# Designing a minibinder against PuuR

The target was the HTH-type transcriptional regulator PuuR.

Target sequence: MSELNTEQRLAVRLAELRLQRGWSLDELAVATGISRASLSRIERSETSPTAALLNRLCVAYGLTMSRLLSEVEEESSLLIRDDQQPVWQDESSGFIRRNVSPPALHFRCELVEGKLRPGARIDYDAPPIQGLEQHIWLREGGLTVTMGAQQWALKPGDCLRFHLVGKSAFEAHLTDGARYLLVVAKP

Starting minibinder: SEKRRKKRRIAELLQKILDNEENMDEDDVVELLSLLLENPELFADDDDDDDDDDDQIILNFFKALRNKRFLRIARKHGFGKEEMLRIYRALMSN

Modelled complex:
């Protein structure tokens, strides 16, 4: 793939942030204490910024470094066709996960379609990121969600919303399985 | 002027390409990239009257750079990584 490398994508994103705000290189230099020449070379991908310089840019733009680096890796496509949606399948559980709206640069949410075979049960020891906001909207079948000592049995049309922490389990109806839509929002 | 006419054509091509991401006209992509590659000086001007228009052209080009179809067409027609980087650097030569 002849896509730009990570340093080049970072340069593009930094230039984009400045131009979107209508700032000149001179104005950014005053705001950050970084020389205009250094900013120009960074934005033209002629040098890589140091972590210290990148942090000063993040302060000026109101972003954390982790947010900036996450945005560098995003694609800008607005329309995501059915055949462009990644599908992952867990062989052992029969769980099928479709990333309908995967993570993207200017969007805070993901949209996921989940399907569980009749009677399938998935146990999670911990979420990969504690406290992610999630909304499950059951479309077909039945789904029982267990989090700690609490349990909810969903029918089609029901929505369960939560911040996922600790252990959880998701169990599909014994005969009907489950199909649901899931919204995941970054904390 | 000739410079303004070229900038206007570039802006039009970029808008058309971005408006038609699923049915992107390959001739439009080739014309856009040829104009940008052949005219690296277009955006080096200090004229204040054109700055906002230039910025919008540059921002729209950044959107195209994130589009896989745009990049595939560019590569197909001889605009590889080096050519695209040269165009980018010329745009950012302010």
């Amino acid at each position: 793939m002849s896509e730009l490398n990570t340093e080049q994508r970072l340069a593009v994103r930094l230039a984009e942030l400045r131009l979107q705000r209508g700032w000149s290189l001179d104005e950014l230099a005053v705001a950050t204490g970084i020389s205009r020449a250094s900013l120009s070379r960074i934005e033209r991908s002629e040098t890589s910024p140091t972590a210290a310089l990148l942090n000063r840019l993040c302060v000026a733009y109101g972003l954390t470094m982790s947010r900036l680096l996450s945005e560098v890796e995003e694609e800008s496509s607005l329309l995501i066709r059915d055949d462009q949606q990644p599908v992952w399948q867990d062989e052992s559980s029969g769980f099928i996960r479709r990333n309908v709206s995967p993570p993207a640069l200017h969007f805070r949410c993901e949209l996921v379609e989940g399907k569980l075979r009749p009677g399938a049960r998935i146990d999670y020891d911990a979420p990969p990121i504690q406290g992610l906001e999630q909304h499950i909207w059951l479309r077909e079948g039945g789904l029982t969600v267990t989090m700690g000592a609490q349990q909810w049995a969903l029918k089609p049309g029901d929505c369960l919303r939560f911040h996922l922490v600790g252990k959880s389990a998701f169990e599909a109806h014994l005969t009907d399985g489950a199909r649901y839509l899931l919204v995941v929002a970054k904390p | 002027s000739e410079k303004r006419r070229k900038k206007r054509r570039i802006a039009e091509l970029l808008q058309k390409i971005l408006d038609n991401e699923e049915n992107m006209d390959e001739d439009d992509v080739v014309e856009l990239l040829s104009l940008l590659l052949e005219n690296p000086e277009l955006f080096a001007d200090d004229d204040d009257d054109d700055d906002d228009d230039d910025d919008q052209i540059i921002l729209n080009f950044f959107k195209a750079l994130r589009n896989k179809r745009f990049l595939r067409i560019a590569r197909k027609h001889g605009f590889g990584k080096e050519e695209m980087l040269r165009i980018y650097r010329a745009l950012m030569s302010n």

Structures and outcomes alike were computed predictions, not measurements from an assay.

## Step 1: R66->F

R66, on the binder's helix 3, formed a salt bridge with target E16 while lying near the similarly charged target R13. All told, the R66->F variant was predicted to bind more weakly, and the starting design remained the incumbent. The variant could not be placed reliably on the target, but phenylalanine has no charge to offer E16, which may explain the loss.

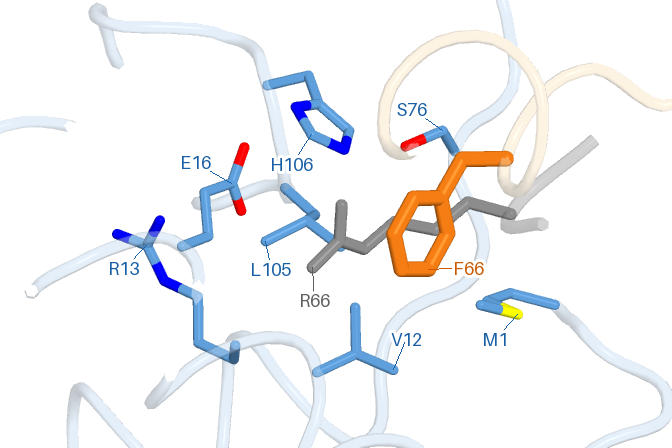
R66->F near target R13 and E16, with the old side chain in gray, the new one in orange and target residues in blue. These views use one predicted model apiece and draw its polar contacts as dashes; the text goes by what most predictions agree on, which may be fewer bonds.

## Step 2: E22->I/F62->H/N67->Y/R75->Y

Binder F62, on helix 3, lay against target V12, A15, E16 and L19. The binder's R75 only grazed target S2, and its loop residues E22 and N67 had no lasting contacts. As far as predicted binding went, the combination was detrimental and was dropped. No dependable binding mode emerged. I would suspect the polar histidine on a largely hydrophobic patch, though it was never tried alone.

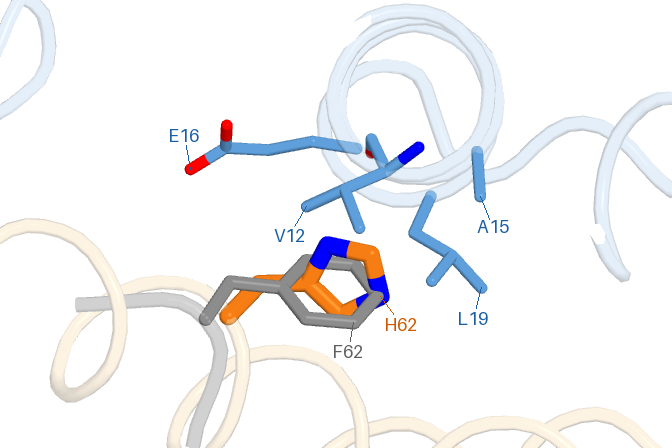
F62->H with target V12, A15, E16 and L19.

## Step 3: F62->K

This replacement changed only the binder phenylalanine covering target V12, A15, E16 and L19. With F62->K, the modelled binder held the target less firmly, and the incumbent stayed. Its position on the target was uncertain. Lysine could in principle pair with E16, but burying a charge among valine, alanine and leucine probably cost more than such a pairing could repay.

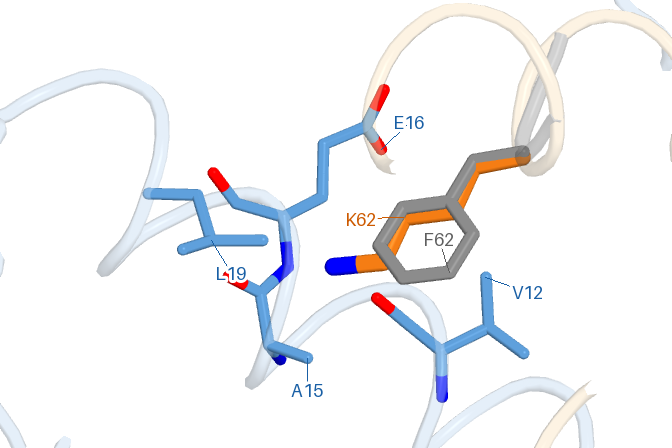
F62->K, with the variant superimposed on the earlier design's pose, beside target V12, A15, E16 and L19.

## Step 4: K81->T

K81, on binder helix 5, brushed target N5 and Q8. For the K81->T variant, expected binding was on par with the incumbent's, so it was not adopted. Threonine made equally faint contact with target M1, E3 and L4, apparently trading one marginal arrangement for another.

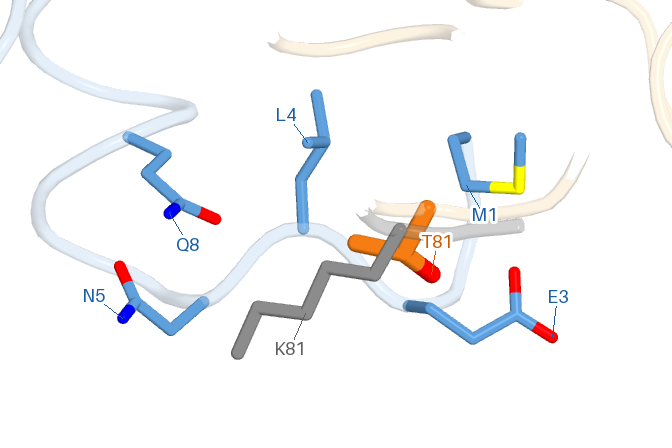
K81->T with target M1, E3, L4, N5 and Q8.

## Step 5: L71->K

L71, on binder helix 4, had no consistent partner on the target. What L71->K did to predicted binding was leave it about as it was, and leucine stayed. The lysine just reached target S2, presumably too lightly to matter.

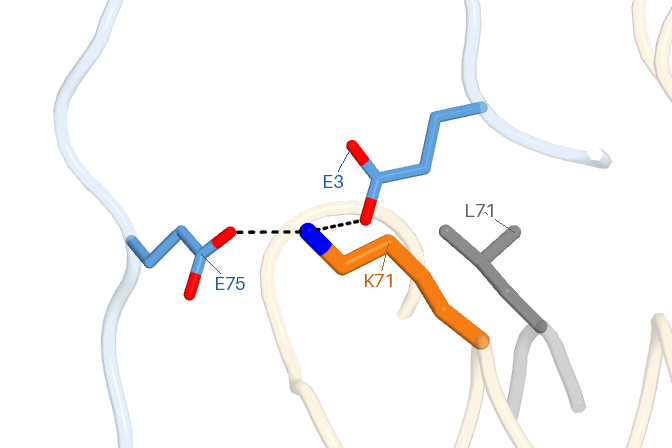
L71->K with target E3 and E75.

## Step 6: E21->L

E21 sat in a binder loop without any regular target contact. All told, the E21->L variant bound much the same in the model and was set aside. Leucine found no partner either. The close approach between the like charges of binder R66 and target R13 disappeared, with no evident benefit.

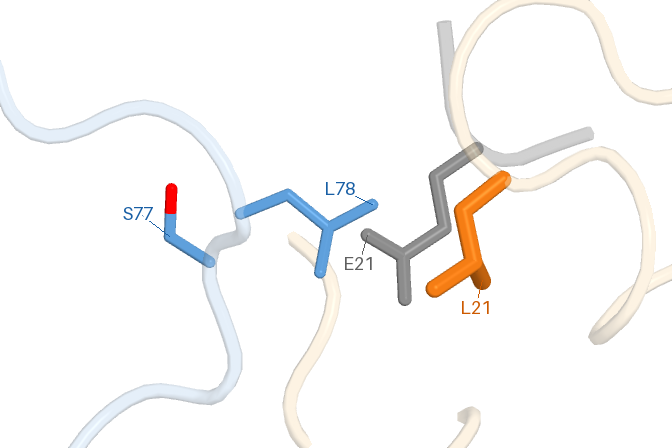
E21->L with target S77 and L78.

## Step 7: F62->I

The ring of binder F62, spread across target V12, A15, E16 and L19, was exchanged for a branched aliphatic side chain. As far as computed binding went, F62->I was highly beneficial, and this variant became the incumbent.

Isoleucine packed against only V12 and E16, and binder Y88 lost its hydrogen bond to the backbone of target A11, so these contacts alone did not explain the gain. My reading is that isoleucine kept the site nonpolar, unlike histidine or lysine, while its smaller size let the binder settle more comfortably.

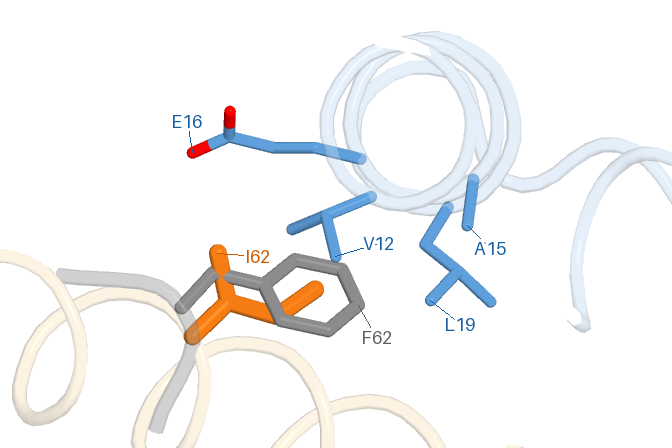
F62->I with target V12, A15, E16 and L19.

## Step 8: L59->S

Binder L59, about a turn from I62 on helix 3, rested against target E16, L19 and Q20. With L59->S, the binder was predicted to hold the target far less firmly, and leucine was retained. Serine managed only a glancing contact with L19, and new packing between binder L85 and target Q8 did not compensate. A short polar side chain probably left bare the surface that leucine had covered.

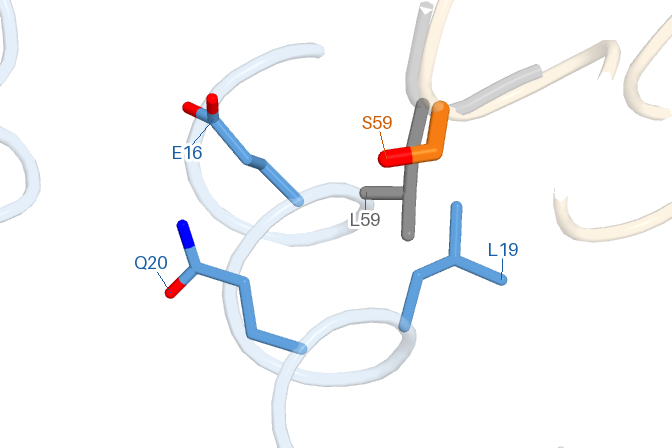
L59->S with target E16, L19 and Q20.

## Step 9: R4->K

R4, on binder helix 1, made no sustained contact with the target. For the R4->K variant, expected binding matched that of the incumbent, which stayed. Lysine also remained out of contact, so the swap kept the same charge at a position with no apparent role in the interface.

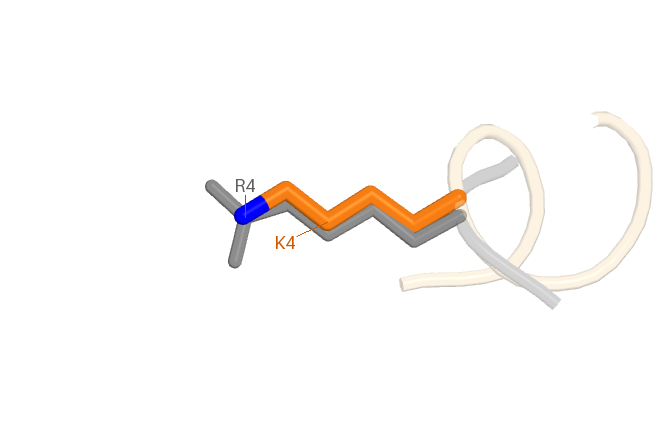
R4->K, with no target residue near enough to be drawn.

## Step 10: L59->F/R66->K/K68->R/R75->E

Binder L59 packed against target E16, L19 and Q20, while binder R66 paired with E16 and leaned on target M1 and L105. On binder helix 4, K68 and R75 formed salt bridges with target E75 and E3, respectively. What these replacements did to modelled binding was weaken it sharply, and none was kept.

Binder F59 retained only Q20. K66 still paired with E16 but sat near the positive target R13, R68 lost its partner, and the binder's new E75 faced the likewise negative target E3. Binder K81 gained a hydrogen bond to the E3 backbone. Poorer packing and charge repulsion could both have contributed.

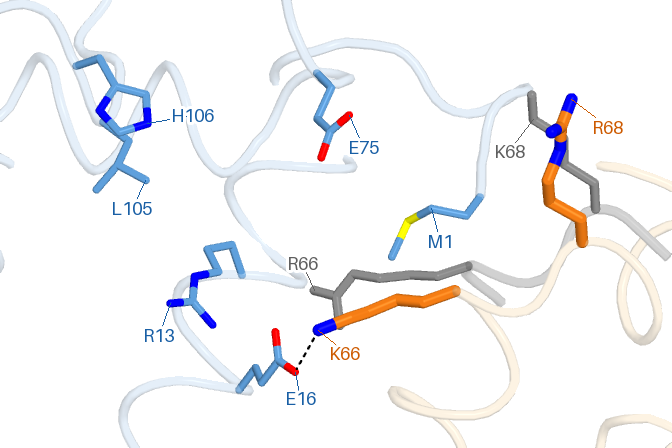
R66->K/K68->R with target M1, R13, E16, E75, L105 and H106.

## Step 11: R75->E/K81->R/Y88->S/R89->K

Binder R75 paired with target E3, and binder K81 lay against target E3 and L4, with a backbone hydrogen bond to E3. Further along helix 5, Y88 packed against target V12 and hydrogen-bonded to the backbone of target E43, while R89 bonded to the backbone of target R44 and S45.

All told, this variant was predicted to bind much more weakly and was discarded. It gave no trustworthy complex to inspect. Losing the tyrosine's ring and reach, or reversing the charge beside E3, might have been responsible, but the effects could not be separated.

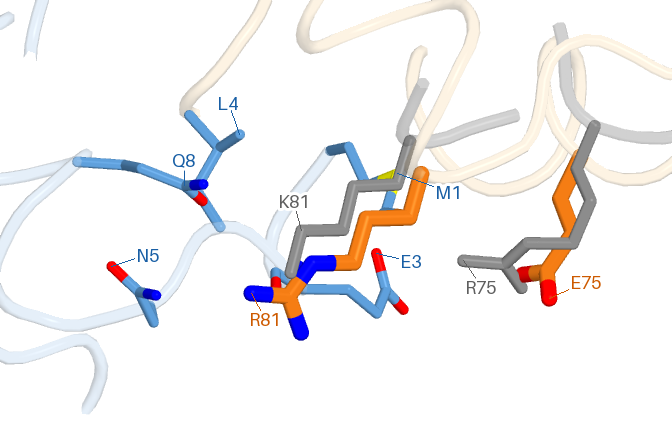
R75->E/K81->R with target M1, E3, L4, N5 and Q8.

## Step 12: L71->W

In the incumbent, binder L71 skimmed target M1, S2 and E3. As far as predicted binding went, L71->W was beneficial, and it joined I62 in a new incumbent. Tryptophan packed against target E3 and L4, and binder K81 gained a hydrogen bond to target Q8. The broad indole probably gave the target's N-terminal segment a surface to rest on, which neither leucine nor the lysine tried in the starting design had supplied.

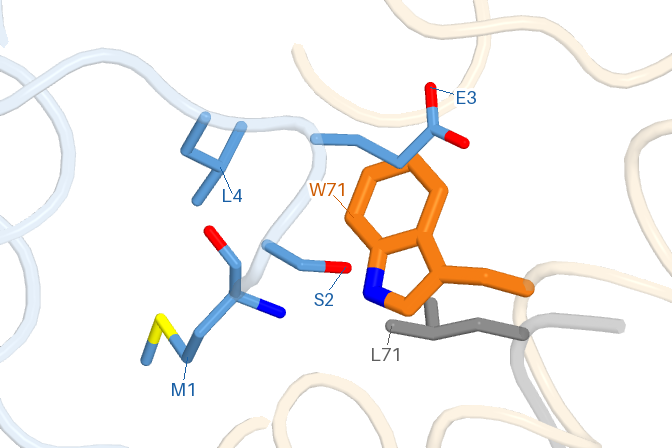
L71->W with target M1, S2, E3 and L4.

## Step 13: D49->E/D51->R/N60->M/M92->L

Binder M92, on helix 5, contacted target A15, L19 and R44. The binder's D49, in a loop, and D51 and N60, on helix 3, had no stable partners. With these replacements, the modelled binder held the target more firmly, and all four passed into the incumbent.

Binder R51 now reached target S24, L92 kept only R44, and E49 and M60 stayed unengaged. The arginine's added reach or a neater fit of leucine may have helped, but no variant isolated either.

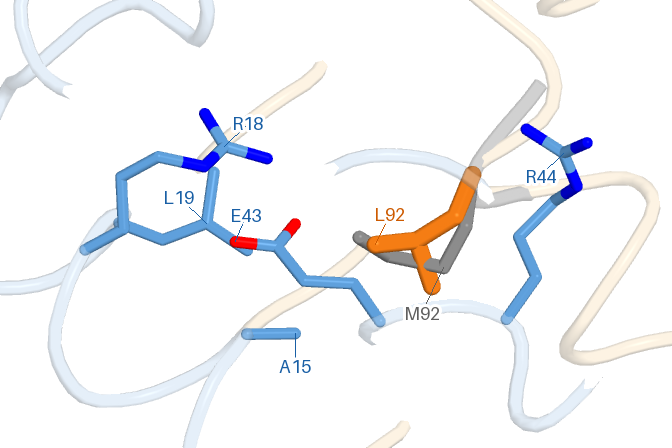
M92->L with target A15, R18, L19, E43 and R44.

## Step 14: Y88->P

Binder Y88 lay against target V12 and R44 and hydrogen-bonded to the backbone of target E43. For the Y88->P variant, expected binding was far weaker than the incumbent's, so tyrosine stayed. The prediction settled on no convincing arrangement. Proline lacks both the aromatic ring and the hydroxyl, and it may also have distorted helix 5.

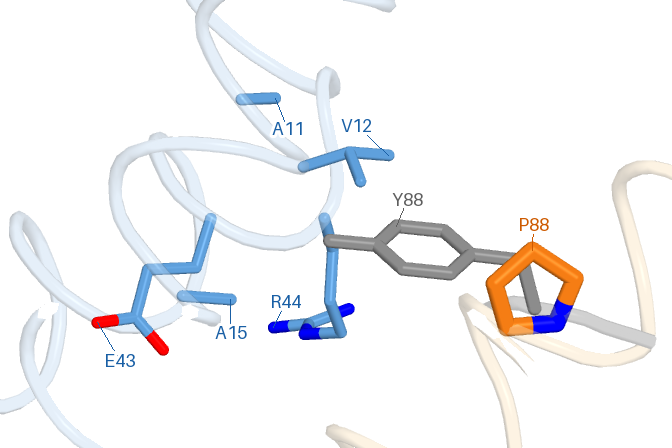
Y88->P with target A11, V12, A15, E43 and R44.

## Step 15: L59->S

Serine was now tried in the updated incumbent, where binder L59 still met target E16, L19 and Q20. What L59->S did to computed binding was weaken it, and it was not kept. Serine again only grazed L19, and binder N94 lost its backbone hydrogen bond to target R36. The drop was less severe than in step 8, but the intervening gains had apparently not made the leucine's packing dispensable.

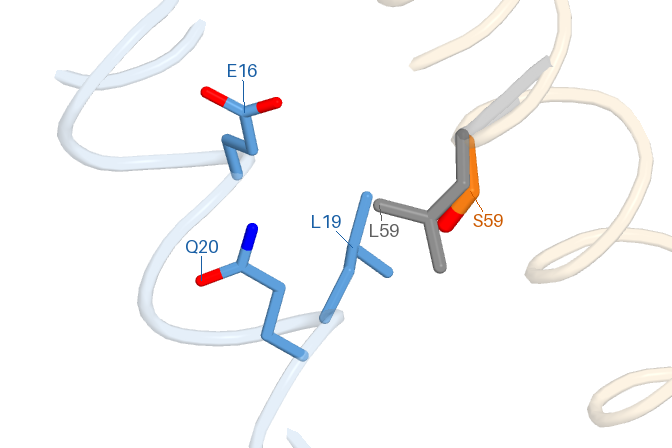
L59->S beside target E16, L19 and Q20.

## Step 16: M24->P/D53->E/R66->K/L85->M

Binder R66 touched target M1 and paired with target E16, close to target R13. Binder L85 rested on target Q8, while the binder's M24 and D53 had no persistent contacts. All told, the variant was predicted to bind no differently, and the incumbent stood.

Binder K66 kept M1 and the salt bridge without crowding R13, M85 added target L4, and P24 and E53 remained unengaged. Lysine therefore seemed an adequate partner for E16, although opposing effects could have cancelled.

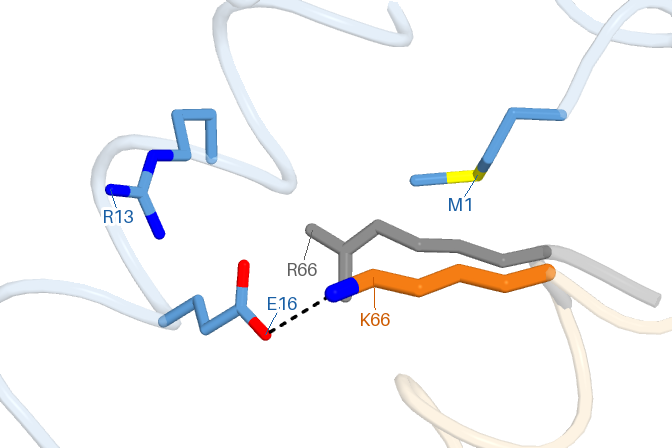
R66->K with target M1, R13 and E16.

## Step 17: K81->N

Binder K81 now packed against target L4 and hydrogen-bonded to target Q8. As far as modelled binding went, K81->N was neutral and was not carried forward. Asparagine bonded to the backbone of target E3 instead, and binder R89 picked up packing against target E46. As with threonine earlier, a different polar side chain seemed to find contacts of similar worth.

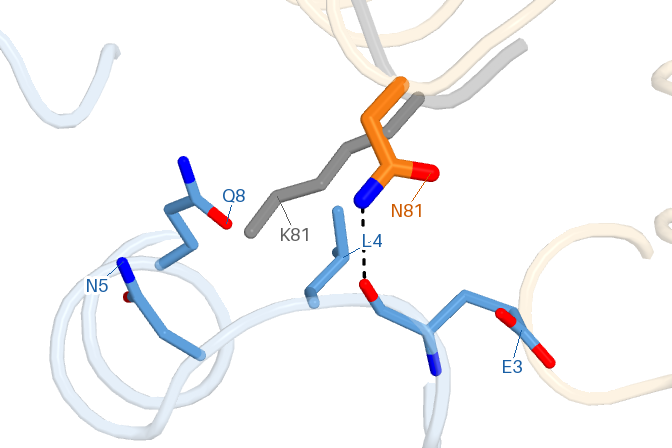
K81->N with target E3, L4, N5 and Q8.

## Step 18: D55->S/L59->P/R66->Y/R89->M

On binder helix 3, D55 touched target L19, L59 covered target E16, L19 and Q20, and R66 met target M1 and paired with E16 near R13. Binder R89 lay against target R44 and hydrogen-bonded to the backbone of R44 and S45. With these replacements, the binder was predicted to hold the target far less firmly, and the incumbent stayed.

Binder S55 and P59 fell out of contact. Y66 packed against M1 and E16, with a hydrogen bond in place of the salt bridge, and M89 touched only target E46. Lost packing, lost polar interactions and a proline within helix 3 were all plausible causes.

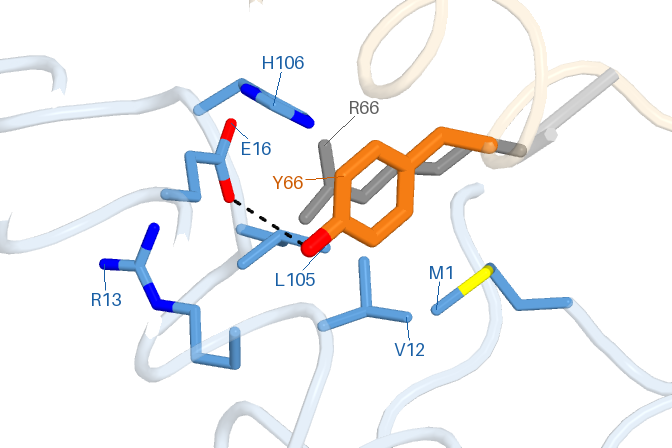
R66->Y with target M1, V12, R13, E16, L105 and H106.

## The best design and what the predictions favored

The best design was the incumbent from step 13, carrying D49->E/D51->R/N60->M/F62->I/L71->W/M92->L. It was predicted to bind far more strongly than the starting design, with a confidently modelled interface.

Final sequence: SEKRRKKRRIAELLQKILDNEENMDEDDVVELLSLLLENPELFADDDDEDRDDDDQIILMFIKALRNKRFWRIARKHGFGKEEMLRIYRALLSN

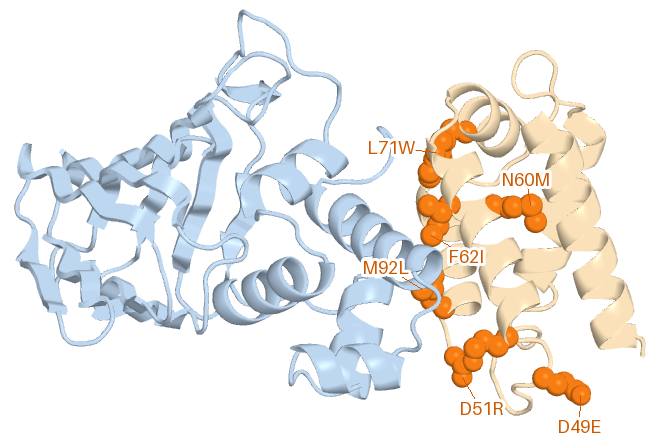
The whole final complex, with the target in pale blue, the binder in pale orange and side chains that differ from the start as orange spheres.

The predictions favored aliphatic side chains on binder helix 3, facing the target helix that carries V12, E16, L19 and Q20. Isoleucine at binder position 62 gave the largest gain, and leucine at 59 twice outperformed serine. At 66, a positive side chain able to pair with target E16 appeared preferable, with arginine retained and lysine tolerated in one combination.

On binder helix 4, the target's N-terminal segment favored tryptophan at 71, and arginine at 75 complemented target E3. On helix 5, Y88 and R89 supplied packing and hydrogen bonds to the target's backbone from E43 to S45, while position 81 accepted several polar residues. The cases for binder R75, R89, R51 and L92 rested only on contacts and grouped replacements.

The predictions argued against lysine at binder position 62, a small polar residue at 59, phenylalanine at 66 and proline at 88. Less certainly, they also disfavored histidine at 62, proline at 59 and an acidic side chain at 75 facing target E3.